A binder for this site on cytochrome c oxidase assembly factor 5 faced a mixed chemical problem. The target's helices set greasy methionine, leucine and aromatic side chains among many arginines, so a partner had to cover nonpolar surface while accommodating positive charge.

Target sequence: MAEISEETTTPAQACNALRKELVNCLHMSDCMKKDGKTMGECMKKEADGVSTECRATIYSFYECRRSMLDMRTRFRGRKEV

Starting minibinder: QNGPSDEELRIMLENYQNTLEALEKLLEKMERKGASDEAIDYIKFLIIIRKEDIEIVKEEMRKQQ

Computed backbone of the complex, before any changes:
């Protein structure tokens, strides 16, 4: 009934999906599989062996976390003068 | 309407800092007990993300000053 309308879209839940996607694409990357580097090392923009698609996920995950906080700060606020 | 208050940001910051401390203690324990490399890397990843989140909150707090 409410599968779509429930919108599991609380900001935290949306960013959790991106987190899981990111962990997966990093583990599948040559950076981790061939070069044996850690996820932290492979997330750096200079890292080799990380696909363009996975880099986009790194970026989307960061922007998701940033936008959630930014939207709460600017979204009408809960405080009056 | 109001935006999120300075107090809400402080609560978020405190919660994030407490979580970071817990993750760092967990990492120390895992390294001492010889947990798998995969498990250790995942906790290190979470620590990186939490540090980024802390900086994001701090930046928002500065914008409200």
């Amino acid at each position: 009934m409410a599968e779509i309308s429930e919108e599991t879209t609380t900001p935290a839940q949306a960013c959790n999906a991106l987190r899981k996607e990111l962990v997966n694409c990093l583990h599948m990357s040559d950076c981790m599989k061939k070069d044996g580097k850690t996820m932290g090392e492979c997330m750096k923009k200079e890292a080799d062996g990380v696909s363009t698609e996975c880099r986009a996920t790194i970026y989307s995950f960061y922007e998701c976390r940033r936008s959630m906080l930014d939207m709460r700060t600017r979204f009408r606020g809960r405080k009056e003068v | 309407q109001n935006g999120p208050s300075d107090e809400e940001l402080r609560i978020m910051l405190e919660n994030y800092q407490n979580t970071l401390e817990a993750l760092e203690k967990l990492l120390e324990k895992m390294e001492r007990k010889g947990a798998s490399d995969e498990a250790i890397d995942y906790i290190k990843f979470l620590i990186i993300i939490r540090k980024e989140d802390i900086e994001i909150v701090k930046e928002e707090m500065r914008k409200q000053q």

All structures were computed, and each binding change reflects how a structure prediction model rated that variant's interface, not a measurement.

The starting design, the first template, met the target mainly through its second helix. Round 1 changed binder proline 4 to methionine, leucine 46 to lysine and glutamate 52 to leucine, and was predicted to diminish binding sharply. No reliable pose emerged. Pro4 had rested on target Arg72 and Thr73, and Glu52 had formed a salt bridge with target Arg65, which leucine cannot do. Lysine also put positive charge near target Arg19.

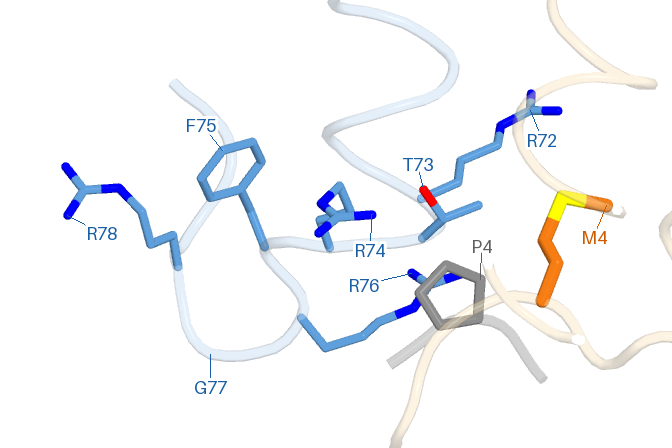
Proline 4 to methionine near target Arg72 and Thr73, with the old side chain gray, the new one orange and target residues blue. Only one of the repeated predictions is pictured each time, with dashes for its possible hydrogen bonds; the description keeps to bonds found in a majority of the models.

Round 2, asparagine 2 to aspartate with aspartate 53 to tyrosine, was computed to be very unfavorable. The binder could not be placed confidently. Asn2 had only grazed the target, so losing Asp53's salt bridge to target Arg65 seemed the likelier cause.

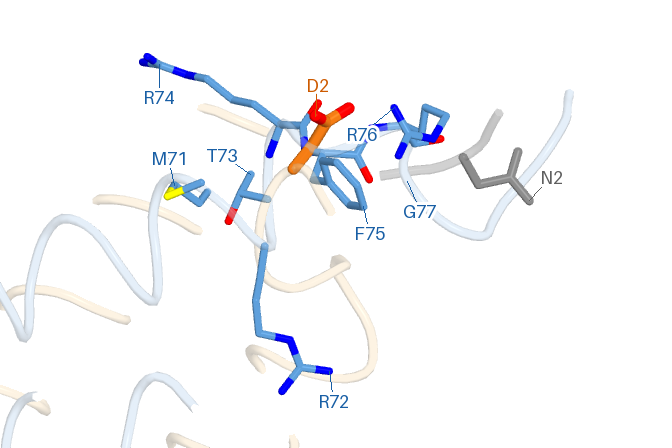
Asparagine 2 to aspartate, overlaid on the template's pose near target Arg74, Phe75 and Arg76.

Changing glutamine 1 to glutamate and asparagine 2 to glutamine in round 3 left predicted binding about the same. The pose shifted, Glu1 paired with target Arg74, and Gln2 made no lasting contact. A salt bridge from a flexible terminus may be worth little. The template stayed.

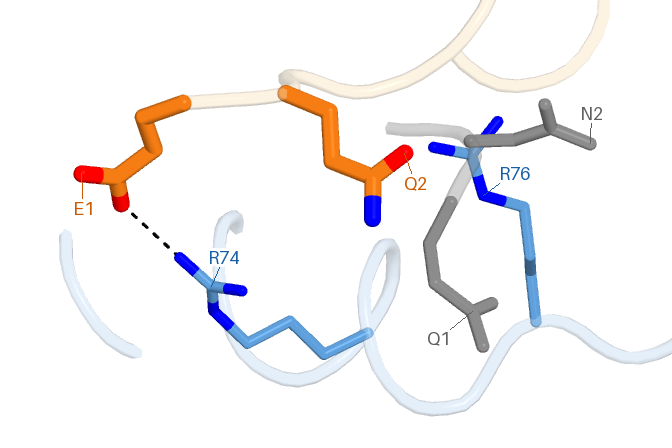
Glutamine 1 to glutamate and asparagine 2 to glutamine near target Arg74 and Arg76, with the old binder overlaid on the new pose.

Round 4 combined asparagine 2 to aspartate, glutamate 52 to alanine and glutamate 60 to aspartate, and the variant was predicted to bind far more weakly. Its placement was uncertain. Alanine removed an acid from target Arg65, while aspartate shortened a side chain that had lain against target Leu69.

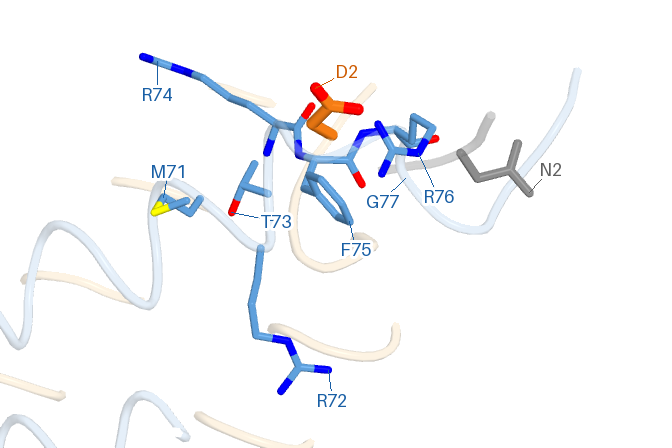
Asparagine 2 to aspartate, superposed on the template's pose beside target Arg72 through Arg76.

In round 5, aspartate 41 to glutamine and glutamate 52 to aspartate were predicted to diminish binding greatly, leaving no dependable pose. Asp41 had packed against target Thr38 and Met39 and hydrogen-bonded to the latter's backbone. Asp52 kept its charge but may have been too short for target Arg65.

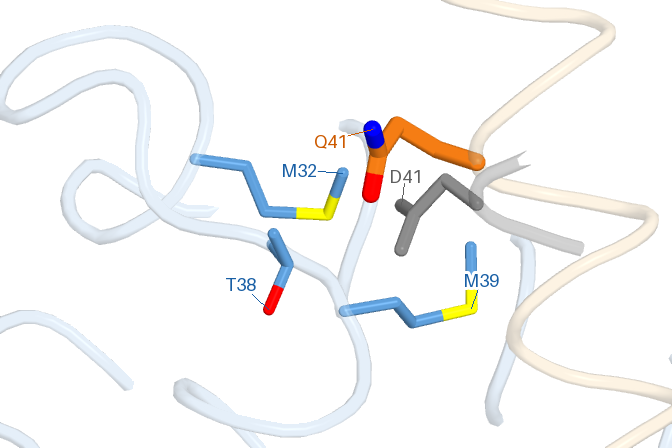
Aspartate 41 to glutamine beside target Met32, Thr38 and Met39.

Asparagine 2 to serine and phenylalanine 45 to aspartate, in round 6, were computed to be highly unfavorable. The model found no convincing complex. Phe45 had nestled among target Arg19, Leu22, Val23, Met39 and Met43, a largely greasy patch where a small, charged side chain would be costly to bury.

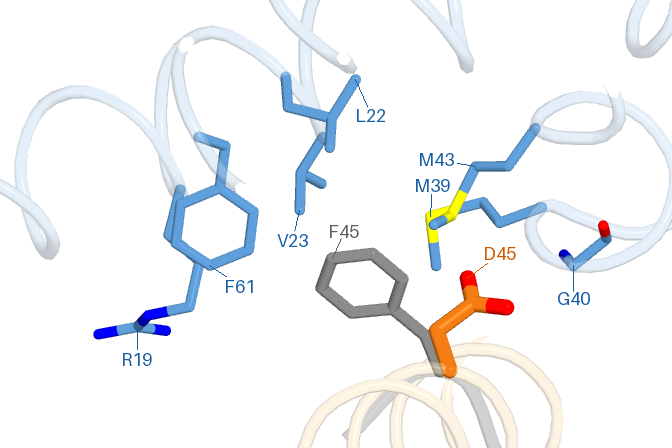
Phenylalanine 45 to aspartate, overlaid on the template's pose among target Arg19, Leu22, Val23, Met39 and Met43.

With proline 4 to leucine and methionine 12 to serine, round 7 was predicted to bind much more weakly. In a shifted pose, Leu4 gave up proline's contacts with target Arg72 and Thr73 and only brushed target Leu69. Small, polar Ser12 lost methionine's packing on that same leucine.

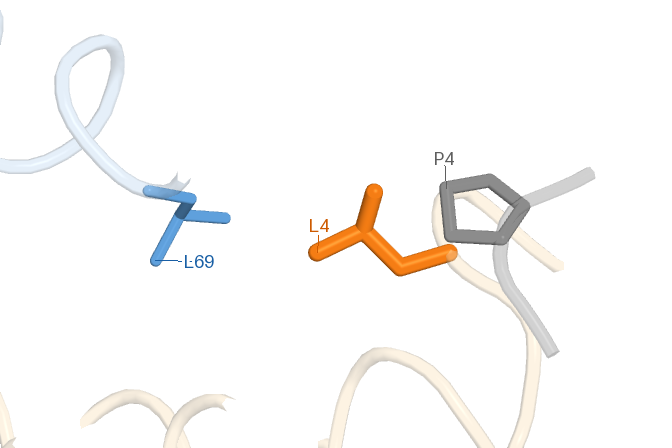
Proline 4 to leucine near target Leu69, with the old binder overlaid on the new pose.

Round 8 took aspartate 41 to threonine, glutamate 52 to tyrosine and aspartate 53 to glutamine, and was predicted to diminish binding severely. No pose was trustworthy. The swaps neutralized both partners of target Arg65 and altered the residue that had bonded to target Met39's backbone.

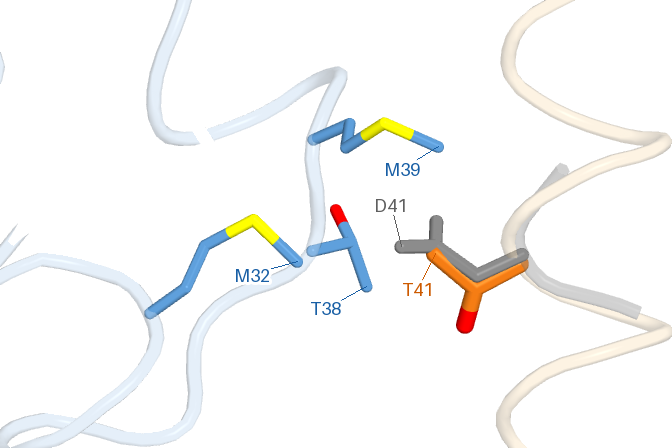
Aspartate 41 to threonine, superposed on the template's pose near target Thr38 and Met39.

Round 9, asparagine 2 to valine, phenylalanine 45 to glutamine and lysine 63 to arginine, was computed to be strongly unfavorable. The binder found no settled position. Position 63 stayed positive near target Arg66, so the likelier problem was a polar amide replacing the ring on the target's greasy patch.

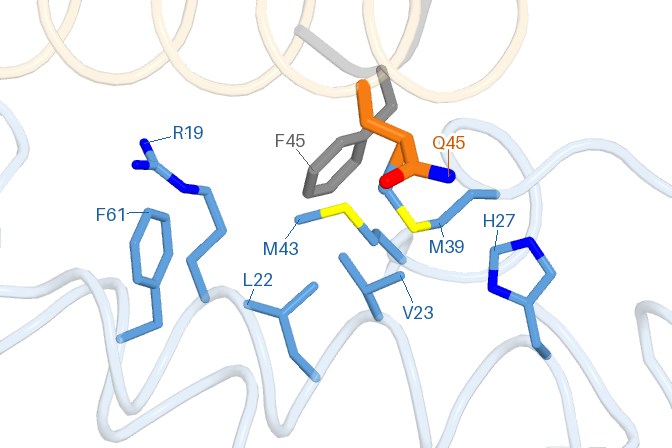
Phenylalanine 45 to glutamine among target Arg19, Leu22, Val23, Met39 and Met43.

The round 10 variant, glutamine 1 to phenylalanine with proline 4 to valine, was predicted to bind far more weakly and lacked a credible pose. Gln1 had held no steady contact, whereas Pro4 had touched target Arg72 and Thr73. Proline's rigidity may have helped position the binder's loop.

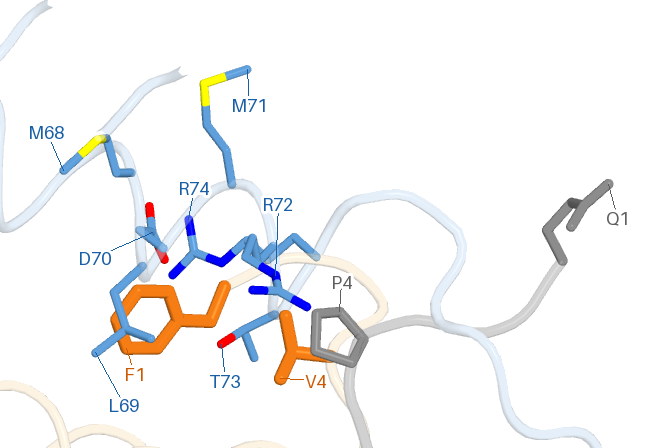
Glutamine 1 to phenylalanine and proline 4 to valine, overlaid on the template's pose near target Leu69, Arg72 and Thr73.

Serine 5 to alanine and glutamate 59 to arginine, in round 11, were predicted to diminish binding sharply, with no reliable pose. The old contacts explained little: Ser5 had no lasting partner and Glu59 merely skimmed target Arg66. Repulsion between the arginines was one possibility.

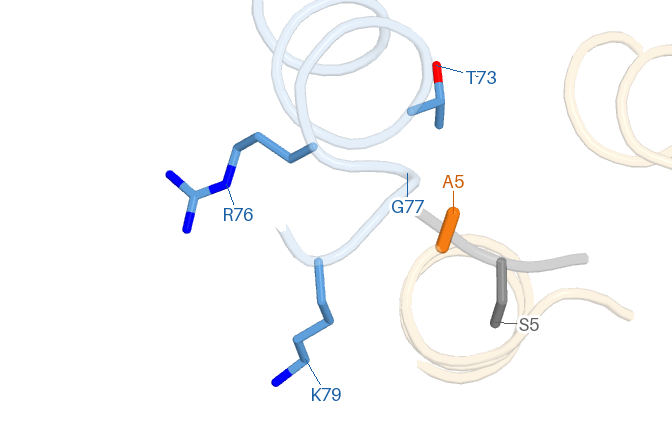
Serine 5 to alanine near target Thr73 and Arg76.

Round 12 changed threonine 19 to aspartate and glutamate 38 to arginine, and was predicted to boost binding. Neither old residue had engaged the target steadily, nor did Asp19, but the long Arg38 side chain packed against target His27 and hydrogen-bonded to it. That contact plausibly helped, although the swaps were never separated. The pose shifted, and binder Ile56 left target Leu69. This variant became the template.

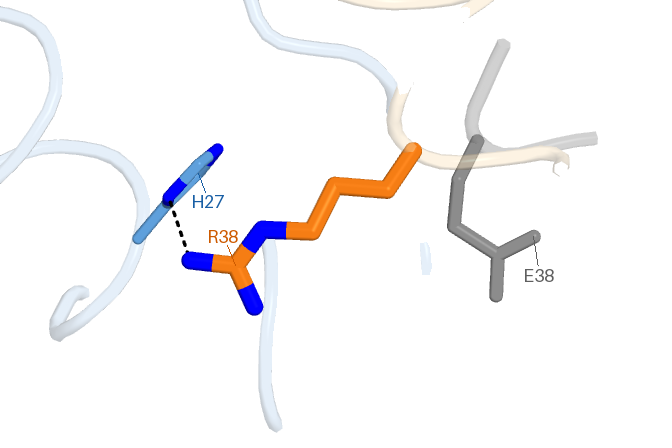
Glutamate 38 to arginine beside target His27.

In round 13, glutamate 8 to glutamine, leucine 46 to glutamine and aspartate 53 to proline were computed to be very unfavorable. The complex could not be modelled confidently. In the new template, Glu8 had paired with target Arg76 and Asp53 with target Arg65. Both charges vanished, and proline probably disrupted the binder's second helix.

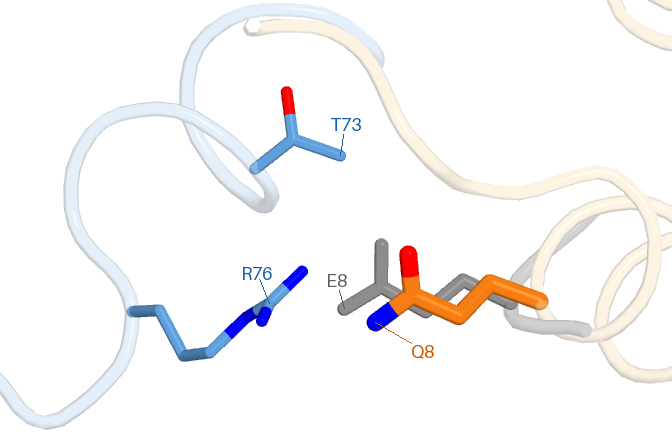
Glutamate 8 to glutamine, superposed on the template's pose near target Thr73 and Arg76.

Round 14 brought aspartate 19 to isoleucine, tyrosine 42 to tryptophan and phenylalanine 45 to tyrosine, and was predicted to bind much more weakly. Again the pose was uncertain. Tyr42 had hydrogen-bonded to target Arg19 while covering target Val23 and Met39. Tryptophan lacks its hydroxyl, and an added hydroxyl at position 45 may have suited the greasy patch poorly.

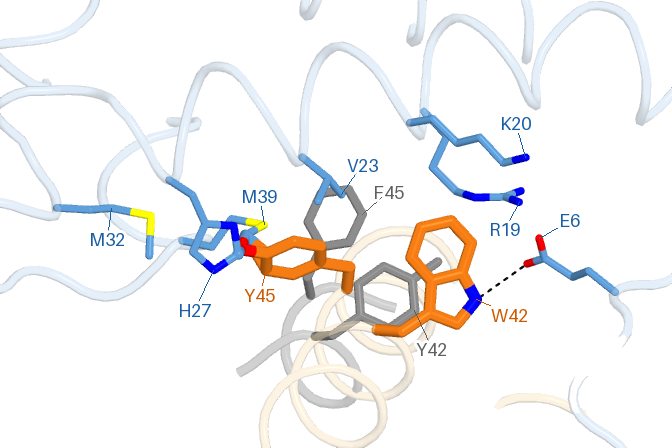
Tyrosine 42 to tryptophan and phenylalanine 45 to tyrosine near target Arg19, Val23 and Met39.

Isoleucine 43 to threonine, isoleucine 56 to methionine and valine 57 to alanine made little difference to predicted binding in round 15. In a shifted pose, Met56 kept target Tyr62 and Arg66 and added Arg65 and Leu69, which binder Ala57 also touched. Binder Thr43 had no steady partner, and Pro4 lost target Thr73, perhaps offsetting the gains. The template stayed.

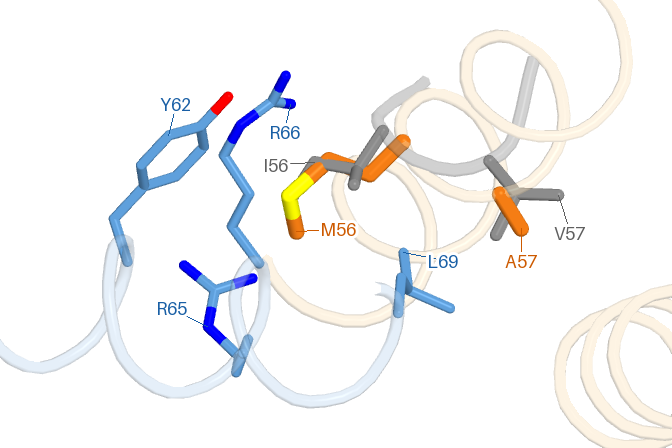
Isoleucine 56 to methionine and valine 57 to alanine near target Tyr62, Arg65, Arg66 and Leu69.

Round 16, glycine 3 to proline, isoleucine 49 to valine and isoleucine 56 to methionine, was computed to be roughly neutral and was not kept. Val49 still packed on target Phe61 and Arg65 but lost a backbone hydrogen bond to the latter, which Met56 now touched. Pro3 had no steady partner. Binder Leu9 reached target Thr73, and Glu60 traded target Leu69 for a salt bridge with Arg66.

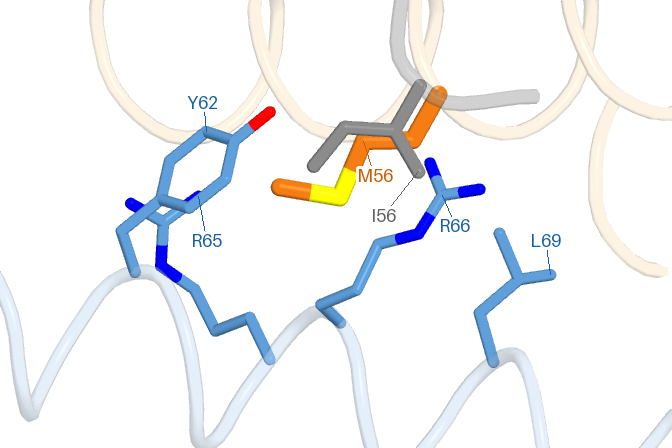
Isoleucine 56 to methionine beside target Tyr62, Arg65 and Arg66.

Proline 4 to methionine with isoleucine 49 to methionine, in round 17, was predicted to diminish binding greatly. Met49 preserved isoleucine's contacts with target Phe61 and Arg65, but Met4 left target Thr73 and binder Glu60 left target Leu69. Every replacement of Pro4 had fared badly, though always alongside other swaps.

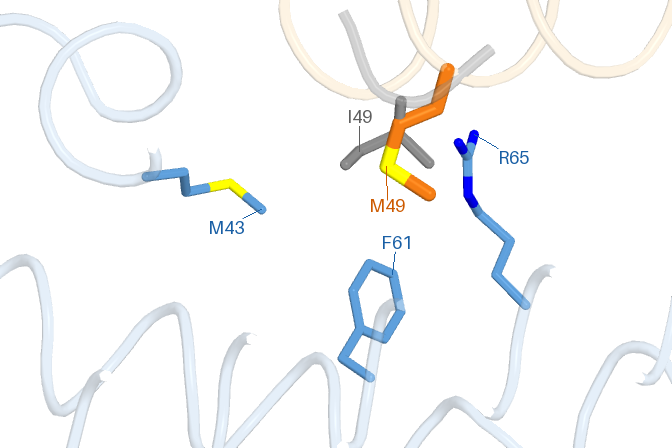
Isoleucine 49 to methionine near target Met43, Phe61 and Arg65.

Round 18 changed asparagine 2 to aspartate, aspartate 41 to glutamate and aspartate 53 to glutamate, and was computed to be strongly unfavorable. Asp2 stayed peripheral and Glu41 retained its contacts, but Glu53 lay against target Arg65 without a salt bridge. Binder Arg38 and Tyr42 lost their packing on target His27 and Met39, respectively. Side-chain length apparently mattered even with charge preserved.

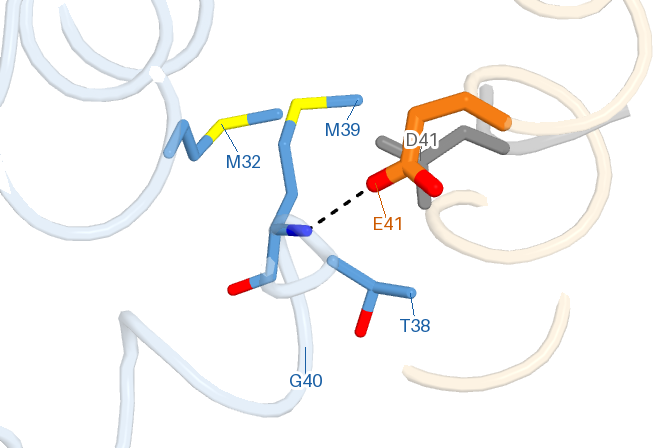
Aspartate 41 to glutamate beside target Thr38, Met39 and Gly40.

With glycine 3 to proline, isoleucine 49 to valine and lysine 63 to arginine, round 19 was predicted to bind more tightly and became the template. Pro3 had no steady contact, and Val49 kept its packing on target Phe61 and Arg65 without the backbone hydrogen bond. Arg63 no longer sat close to target Arg66, perhaps easing repulsion. Round 16 had shared the first two swaps without a gain, hinting at a role for Arg63, but it also carried Met56, so the credit remained uncertain.

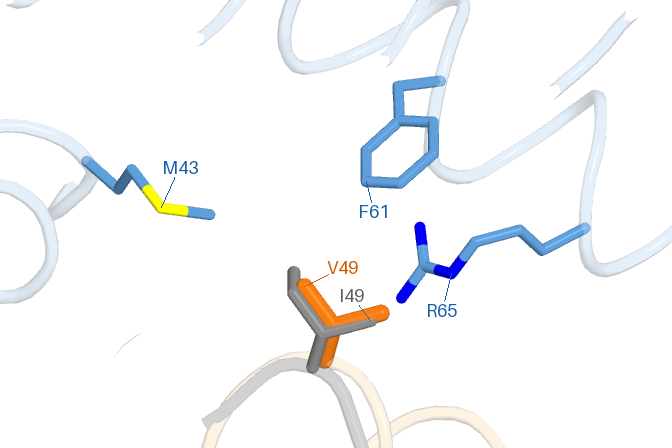
Isoleucine 49 to valine near target Met43, Phe61 and Arg65.

The round 19 design was the best overall, with a confidently modelled interface and tighter predicted binding than the start. It carried Asp19 and Arg38 from round 12, plus Pro3, Val49 and Arg63.

Final sequence: QNPPSDEELRIMLENYQNDLEALEKLLEKMERKGASDRAIDYIKFLIIVRKEDIEIVKEEMRRQQ

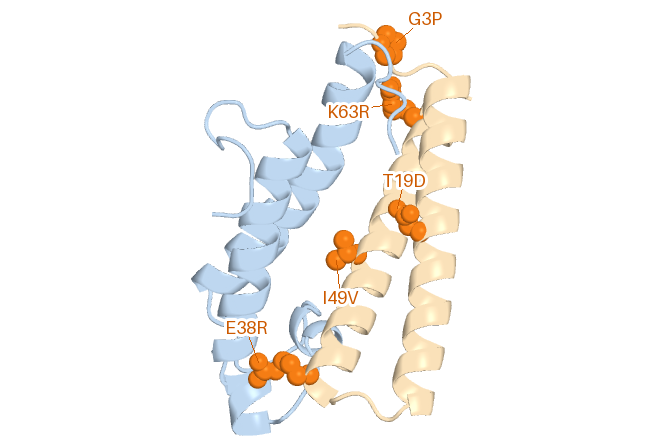
The final complex, with the target pale blue, the binder pale orange and side chains that differ from the start as orange spheres.

The predictions favored a binder with phenylalanine at 45 on the target's Leu22, Val23, Met39 and Met43 patch, tyrosine at 42 bonding to target Arg19, and aspartate at 41 meeting target Met39's backbone. They favored glutamate at 52 and aspartate at 53 against target Arg65, and arginine at 38 reaching target His27. Nonpolar binder residues completed the interface: valine or isoleucine at 49 on target Phe61, isoleucine or methionine at 56 on target Tyr62, methionine at 12 on target Leu69, and proline at 4 on target Thr73. Since every variant combined swaps, these preferences remained inferences. The changes to avoid, by these predictions, were adding polarity at 45, replacing Pro4, and neutralizing or resizing the acids at 41, 52 and 53.